The target is a DUF3343 domain-containing protein from Eubacteriales, possibly a single domain of it.

Target sequence: MRRVMIVCRSQTEALRCARLLQGAGIRGVLRKPPRDKRDNSCAWGVRIQSGDLSEAQRRMSEKNFAPARVYEFDDPDEGGQK

Starting antibody Fv, numbered sequentially along its heavy (H:) and light (L:) chains: VH: EVQLVESGGGLVQPGGSLRLSCAASGYTFTSSDIHWVRQAPGKGLEWIGGIDPKDGKTIFSPKFKGRFTISADTSKNTAYLQMNSLRAEDTAVYYCARQYDNEGMSYWGQGTLVTVSS VL: DIQMTQSPSSLSASVGDRVTITCRASSSINVISLHWYQQKPGKAPKLLIYSAFLLYSGVPSRFSGSRSGTDFTLTISSLQPEDFATYYCQQSSSGTTFGQGTKVEIK

Co-folded model of the target and the binder:
């Protein structure tokens, strides 16, 4: 299943991101992202469905929220998230 | 669709043993933790323990260590609760529940009744 | 182990009322590990709110969660007839612990 990780600089920032996306009807799950040298050690992410990416970006722009980075990936979980 | 189905409940005498099954479908079984939660008649929810099916690692409420064990068979997409030395106070509906990542227990089975009585 | 103490144990309210249920953790927990469930008689619990604040799929927006210190709150902004149920909080920061439940009855 294709998903998007919105990488934030802290858990607090990720929670703020998830809540603003919820206001636009986008369900996000807080998750520690896989370790990556581009991210600081405190990084947390919001995982969303790939089909929500365009609207998520619009909502983040509207709320002046700038994540550290955003990437797509394959998630082995094939249920419960749709 | 994600589905959890408990089975193996029934009437058992005090001191007896029973194995409950939790058959999972509609998702990648090793992607999520499975928890066992019970509820005595008219009482609240009581967590028993959980298992990560990927590595078989378990965690238990201190109350249930030693009498109950949890296992999983990834070839059958099934988790098990083995209950030994059963007592009347173990009478309850037993649920299994799926926890994916940090979502809490988003999917529950229908429950299976265990009655411990002479 | 972390104890979760719910208050009140039960309450009666009218349709349209604002209802507030509090769950206090015995020690600090991470908000991502605090969840709320609804259970109707004879049914399995249903997840309402995860990570203290986030509504699960299909949950009406009249439900919300908040936190102050070790106090976590579930609010129903305008109680509906279908909200008659028992509500549980749950922590998963250290093992798992449920609160004892709060029964909401319609007047």

Every structure, gain, loss and neutral result here is computed rather than measured.

What happens on changing H:Tyr100 to Pro, L:Ser51 to Met and L:Tyr56 to Val? H:Tyr100 hydrogen-bonds to target Arg47 and Asp75 and rests against Asp77, while the light-chain residues graze target Leu30 and Arg27, respectively. The mutant is predicted to diminish binding greatly, so the starting antibody remains the working design. No reliable complex emerges; proline may both remove the hydrogen bonds and distort the loop.

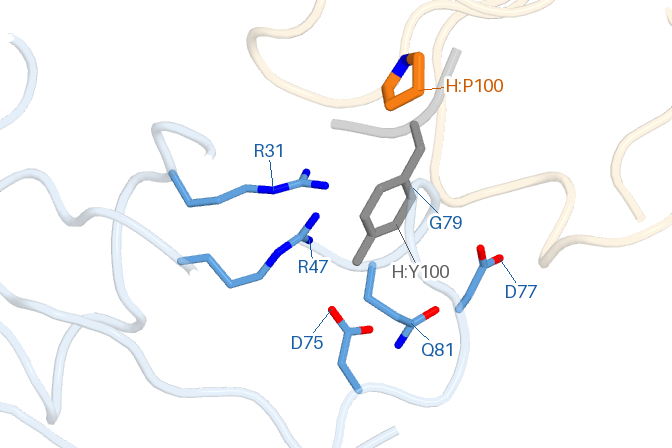
H:Tyr100 to Pro near target Arg47, Asp75 and Asp77, with the old side chain gray, the new orange and target residues blue. These views use one predicted model apiece and draw its polar contacts as dashes; the text follows the consensus of the predictions, so the two can differ.

How does the antibody respond to H:Gly26 to Tyr, H:Asp101 to Trp and L:Phe53 to Met? H:Gly26 skims target Glu78 and Gly79, and H:Asp101 forms salt bridges with target Arg31 and Arg47. L:Phe53 lies against target Leu15 and Arg19, its backbone hydrogen-bonded to Gln22. A large predicted loss rules this mutant out. Its placement is uncertain, but removing an acid from between two arginines is a plausible cause.

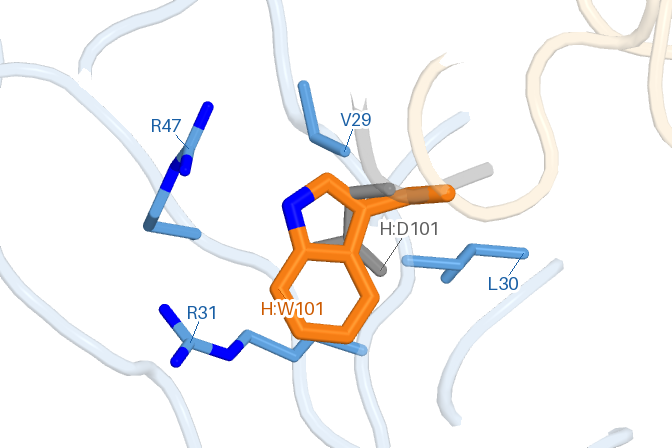
H:Asp101 to Trp beside target Arg31 and Arg47.

What follows from H:Arg98 to His with L:Ala52 to Phe? The arginine makes a salt bridge with target Asp77, and the alanine has no steady contact. The modelled interaction gets much stronger, and this becomes the working design. H:His98 loses the bridge, while L:Phe52 brushes target Leu15 and Arg19. Nearby, L:Phe53 gains packing with target Ala18, and L:Leu54 with target Gln22. The light-chain loop may fit this helix better, though neither replacement is tested alone.

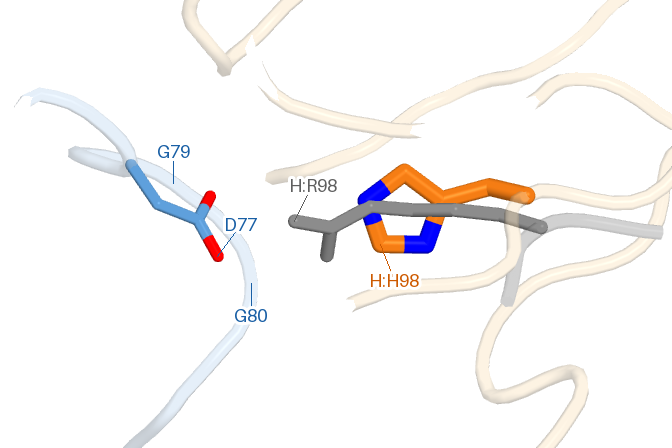
H:Arg98 to His near target Asp77, Gly79 and Gly80.

How do H:Glu103 to Tyr and L:Phe53 to Tyr fare? The glutamate rests on target Val29, and the phenylalanine covers target Leu15, Ala18 and Arg19. The pair is expected to hurt badly and is dropped. No dependable structure shows why, although a bulky ring replacing the acid, or a hydroxyl on a nonpolar patch, could fit poorly.

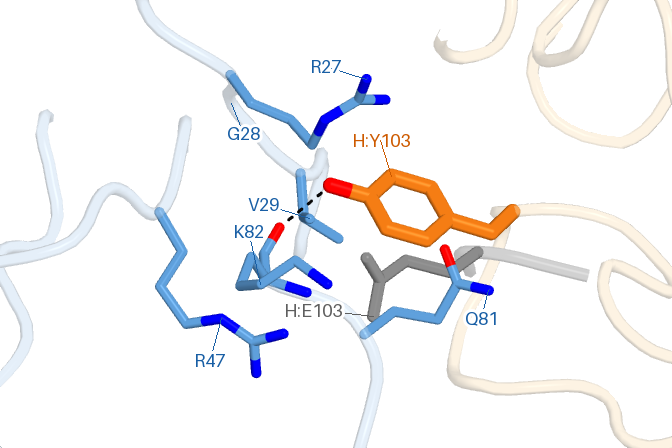
H:Glu103 to Tyr near target Arg27, Val29 and Arg47.

What about H:Tyr100 to Leu, H:Glu103 to His and L:Tyr56 to Arg? H:Tyr100 now hydrogen-bonds to target Asp77, H:Glu103 meets target Val29, and L:Tyr56 grazes target Arg27. The set is predicted to be very damaging and is discarded. The binding geometry is unresolved, but losing an acid and adding a base probably suits this arginine-rich surface badly.

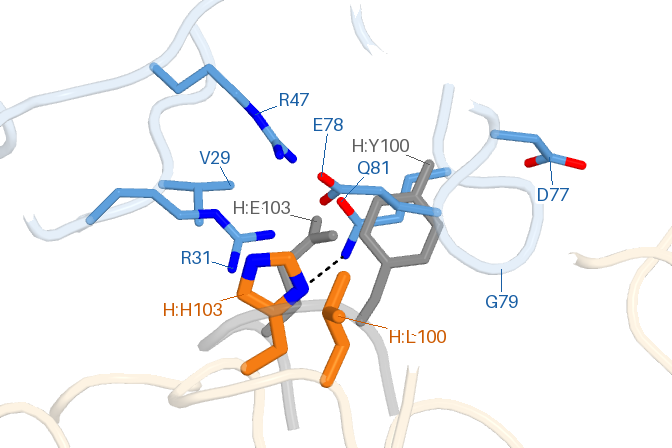
H:Tyr100 to Leu and H:Glu103 to His near target Val29, Arg47 and Asp77.

What comes of H:Asp101 to Arg, H:Tyr107 to Leu and L:Phe53 to Lys? The aspartate bridges target Arg31 and Arg47, the tyrosine hydrogen-bonds to the target Gly80 backbone, and the phenylalanine covers the helix. Predicted binding falls steeply, and none is kept. The mutant cannot be placed reliably; repulsion between its new positive charges and the target's arginines is one likely factor.

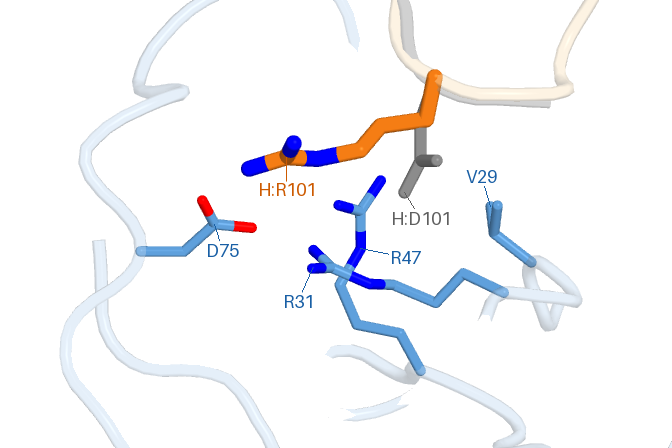
H:Asp101 to Arg, overlaid on the earlier design's pose, near target Arg31 and Arg47.

What is the effect of H:Tyr27 to His with L:Ile32 to Val? The tyrosine skims target Gly79, and the isoleucine sits against target Leu30 and Trp44. There is a predicted gain, and both enter the working design. H:His27 has no steady contact, while L:Val32 keeps both hydrophobic partners as the antibody shifts. Smaller side chains may let it settle better.

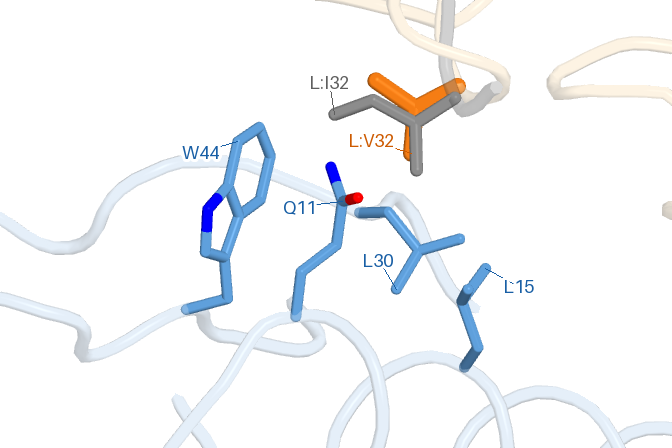
L:Ile32 to Val beside target Leu30 and Trp44.

Where do H:Thr30 to Leu and L:Tyr50 to Trp lead? The threonine has no steady contact, whereas the framework tyrosine hydrogen-bonds to the target Gly28 backbone and leans on Val29. The modelled interaction gets far weaker, so the working design stands. No trustworthy complex results, but tryptophan lacks the hydroxyl and may be too large here.

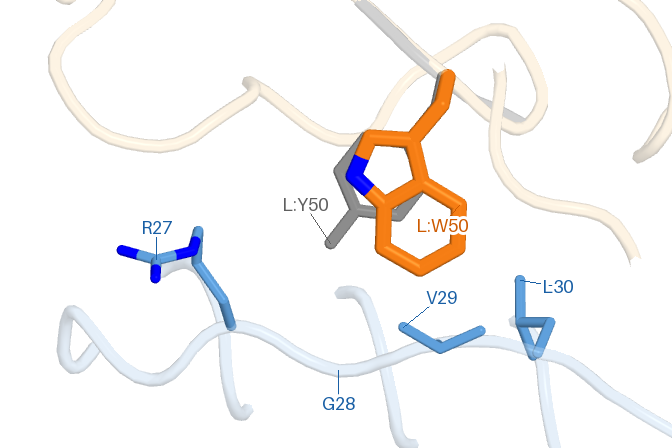
L:Tyr50 to Trp, overlaid on the earlier design's pose, near target Gly28 and Val29.

Do H:Glu103 to Lys and L:Ser57 to Tyr help or hurt? The glutamate touches target Val29 and now bridges to Arg47, while the serine just reaches target Arg27. They are expected to hurt severely and are rejected. In a shifted complex, L:Tyr57 lies against target Arg27 and L:Val32 gains target Gln11, but H:Lys103 sits near target Arg47. Repulsion probably outweighs the added packing.

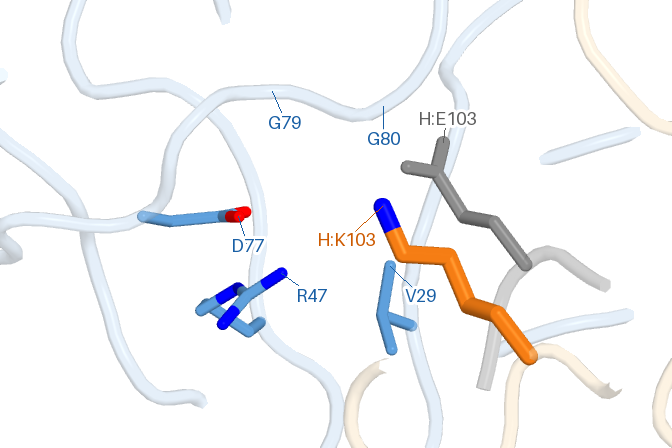
H:Glu103 to Lys near target Val29 and Arg47.

How does H:Ser31 to Asn combine with H:Tyr100 to Arg? The serine contacts target Glu78 and shares a backbone hydrogen bond with Gly79; the tyrosine now only grazes target Glu78. The pair is predicted to be tolerated, with little change, and is not adopted. Both new residues meet target Asp77, the arginine through a salt bridge, perhaps merely offsetting the contacts lost.

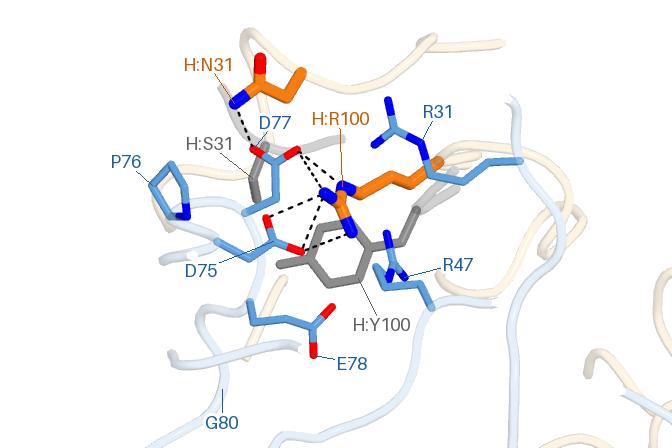
H:Ser31 to Asn and H:Tyr100 to Arg near target Asp77 and Glu78.

What results from H:Asn102 to Ile, H:Glu103 to Tyr and L:Leu55 to Val? The asparagine hydrogen-bonds to the target Leu30 backbone, the glutamate pairs with target Arg47, and the leucine's backbone bonds to target Gln22. The predicted loss is large, and the mutant is set aside. Its contacts are uncertain, though removing two polar anchors could explain the result.

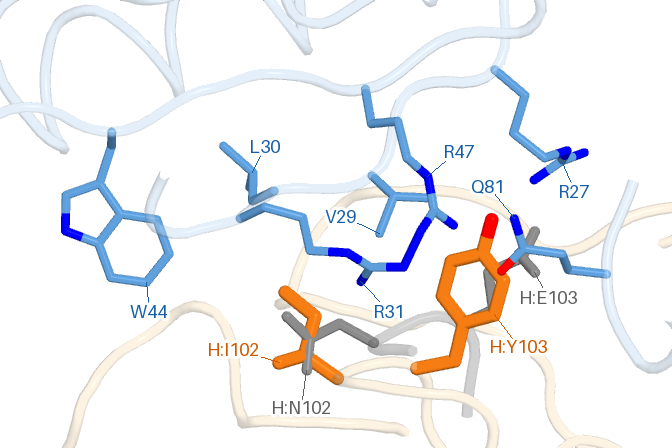
H:Asn102 to Ile and H:Glu103 to Tyr near target Val29, Leu30 and Arg47.

What do H:Asp33 to Tyr and L:Ser57 to Glu do? The old residues lightly touch target Gly79 and Arg27, respectively. Predicted binding stays about level, leaving the working design unchanged. H:Tyr33 still only skims the target, and L:Glu57 gains a salt bridge with target Arg27. H:Asp101 also approaches the like-charged target Asp75, which may cancel that benefit.

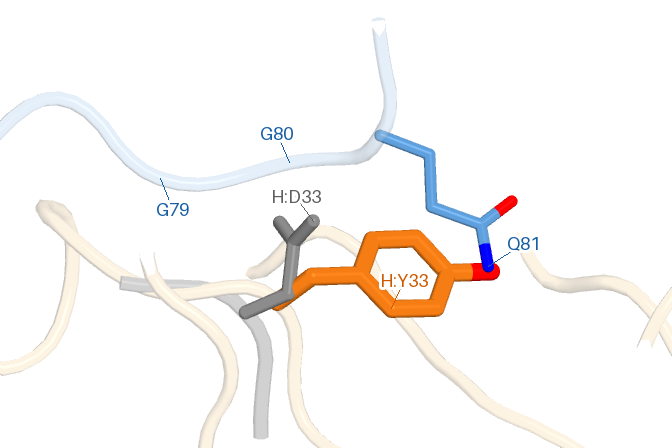
H:Asp33 to Tyr near target Gly79, Gly80 and Gln81.

How do H:Asn102 to Asp and L:Asn30 to Ser turn out? These asparagines hydrogen-bond to the target Leu30 backbone and target Gln11, respectively. The mutant is predicted to diminish binding sharply and is dropped. Both bonds vanish, and H:Asp101 loses packing with target Val29 and Arg31. Aspartate lacks the amide's hydrogen-bond donor and serine is shorter, so either could be responsible.

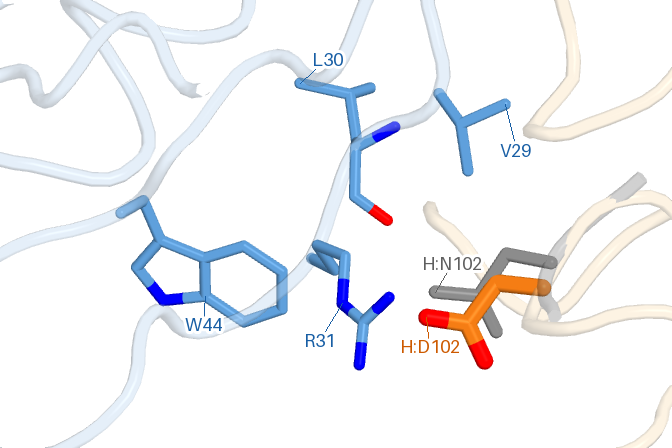
H:Asn102 to Asp beside target Val29, Leu30 and Arg31.

What happens with H:Asp33 to Val, H:Asp101 to Glu and L:Leu55 to Ala? H:Asp33 grazes target Gly79, H:Asp101 bridges target Arg31 and Arg47, and the L:Leu55 backbone bonds to target Gln22. The set is predicted to boost binding and joins the working design. H:Val33 has no steady contact, L:Ala55 retains the backbone bond, and H:Glu101 keeps both bridges but packs less and lies near target Asp75. These contacts do not explain the gain.

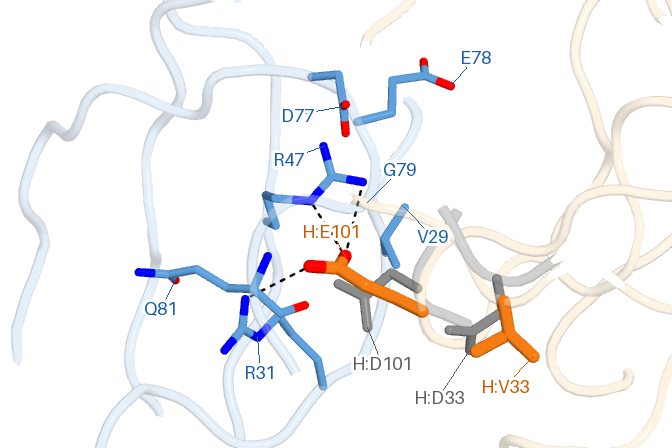
H:Asp101 to Glu and H:Asp33 to Val with target Arg31, Arg47 and Gly79.

What follows from returning H:Glu101 to Asp and L:Val32 to Ile? The glutamate holds target Arg31 and Arg47, and the valine nestles against target Gln11, Leu30 and Trp44. The modelled interaction gets weaker, so neither reversal stays. H:Asp101 keeps its bridges and regains packing, while L:Ile32 loses target Gln11. Valine's fit or glutamate's reach may be preferable.

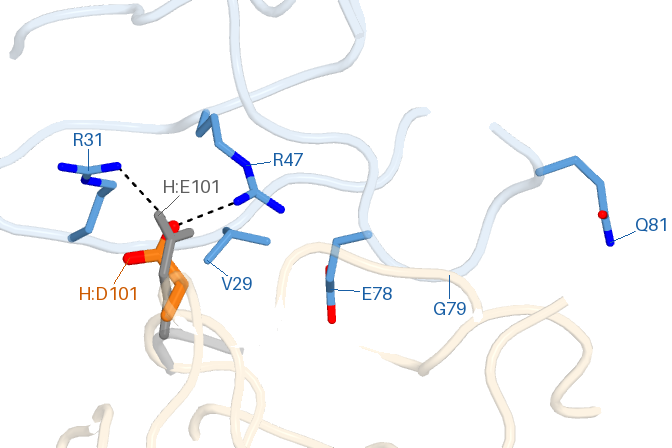
H:Glu101 to Asp near target Val29, Arg31 and Arg47.

What about L:Phe53 to Leu with L:Ser57 to Thr? The ring spans target Leu15, Ala18 and Arg19, and the serine brushes target Arg27. This mutant is predicted to be highly damaging and is discarded. L:Leu53 retains only target Arg19 and loses the backbone bond to Gln22, while L:Tyr50 and L:Leu54 also lose packing. L:Thr57 hydrogen-bonds to target Arg27 and L:Phe52 settles on target Leu15, apparently too little to replace the ring's broad coverage.

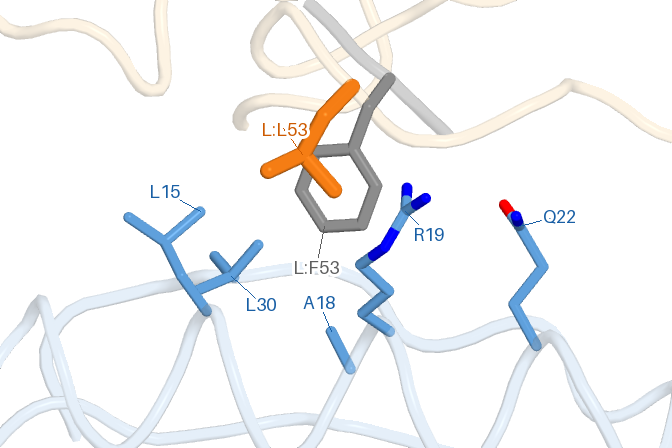
L:Phe53 to Leu against target Leu15, Ala18, Arg19 and Gln22.

How do H:Tyr107 to Asn and L:Phe52 to Leu fare? The tyrosine now has no steady contact, and the phenylalanine only skims target Leu15 and Arg19. A large predicted loss excludes the pair. Neither new residue holds the target, and the antibody shifts. H:Tyr100 and H:Glu101 gain contacts, but L:Tyr50, L:Phe53 and L:Leu54 lose packing with target Val29, Ala18 and Gln22, respectively. L:Phe52 may brace these neighbours.

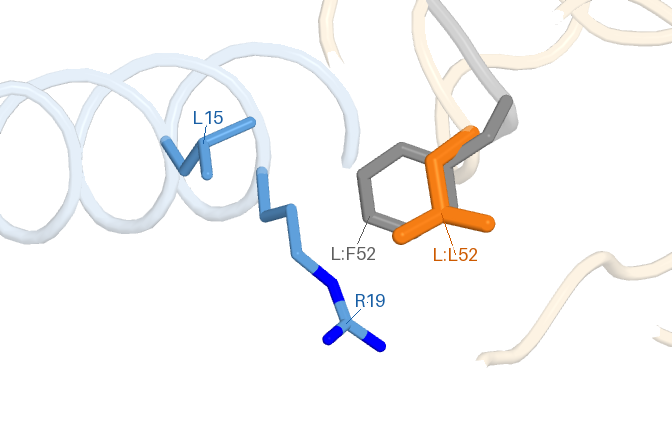
L:Phe52 to Leu near target Leu15 and Arg19.

What if H:Glu101 to Asp and L:Val32 to Ile come with L:Phe52 to Ala? The old residues respectively bridge target Arg31 and Arg47, contact target Gln11, Leu30 and Trp44, and graze the helix. The trio is expected to hurt greatly and is not kept. H:Asp101 loses target Arg47, L:Ile32 loses target Trp44, and the same light-chain neighbours lose packing, despite some new contacts elsewhere. The two reversals alone cost less, which supports a bracing role for L:Phe52.

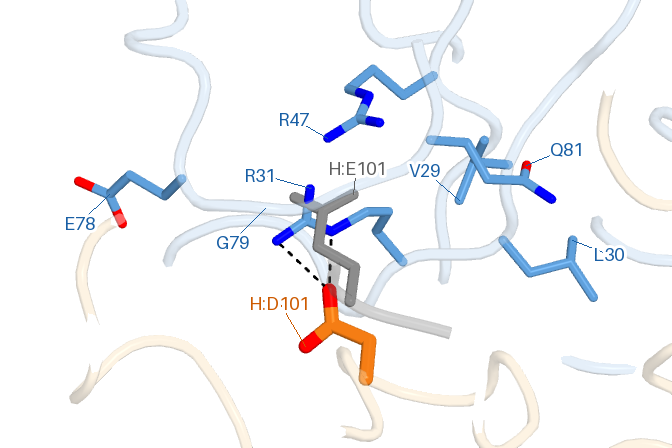
H:Glu101 to Asp near target Leu30, Arg31 and Arg47.

The best design overall carries H:Tyr27 to His, H:Asp33 to Val, H:Arg98 to His, H:Asp101 to Glu, L:Ile32 to Val, L:Ala52 to Phe and L:Leu55 to Ala. It shows a large predicted gain over the start, with a confidently modelled interface.

Final sequence: VH: EVQLVESGGGLVQPGGSLRLSCAASGHTFTSSVIHWVRQAPGKGLEWIGGIDPKDGKTIFSPKFKGRFTISADTSKNTAYLQMNSLRAEDTAVYYCAHQYENEGMSYWGQGTLVTVSS VL: DIQMTQSPSSLSASVGDRVTITCRASSSINVVSLHWYQQKPGKAPKLLIYSFFLAYSGVPSRFSGSRSGTDFTLTISSLQPEDFATYYCQQSSSGTTFGQGTKVEIK

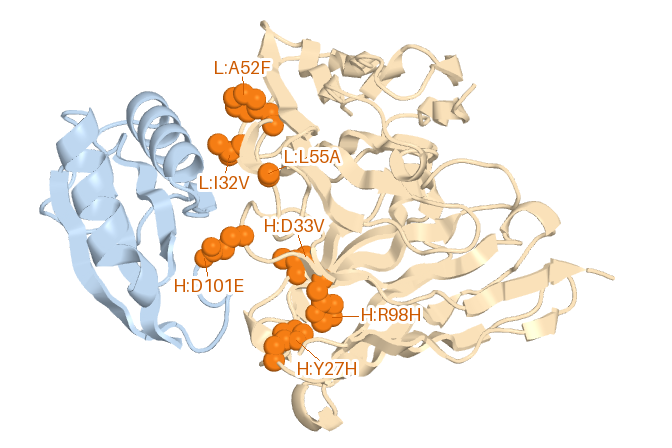
The whole final complex, target pale blue and binder pale orange, with side chains that differ from the start as orange spheres.

Against this target, the predictions favor acids facing its arginines: H:Glu101 for target Arg31 and Arg47, and H:Glu103 for target Arg27. They also favor hydrogen-bonding side chains, with H:Asn102 and L:Tyr50 on the backbone of target Leu30 and Gly28, and L:Asn30 at target Gln11. A compact hydrophobic L:Val32 suits target Leu30 and Trp44. On the helix, the preferred arrangement is L:Phe53 across target Leu15, Ala18 and Arg19, flanked by aromatic L:Phe52 and nonpolar L:Leu54. Small L:Ala55 suffices for the backbone bond to target Gln22, while H:Ser31 and H:Tyr100, beside target Asp77, tolerate a joint change to asparagine and arginine.

The predictions argue against positive or aromatic replacements for the two acids, against shrinking either phenylalanine, and against giving up the side-chain hydrogen bonds to the target's Gly28 and Leu30. Because replacements come in groups, most of these preferences are inferences from combined effects.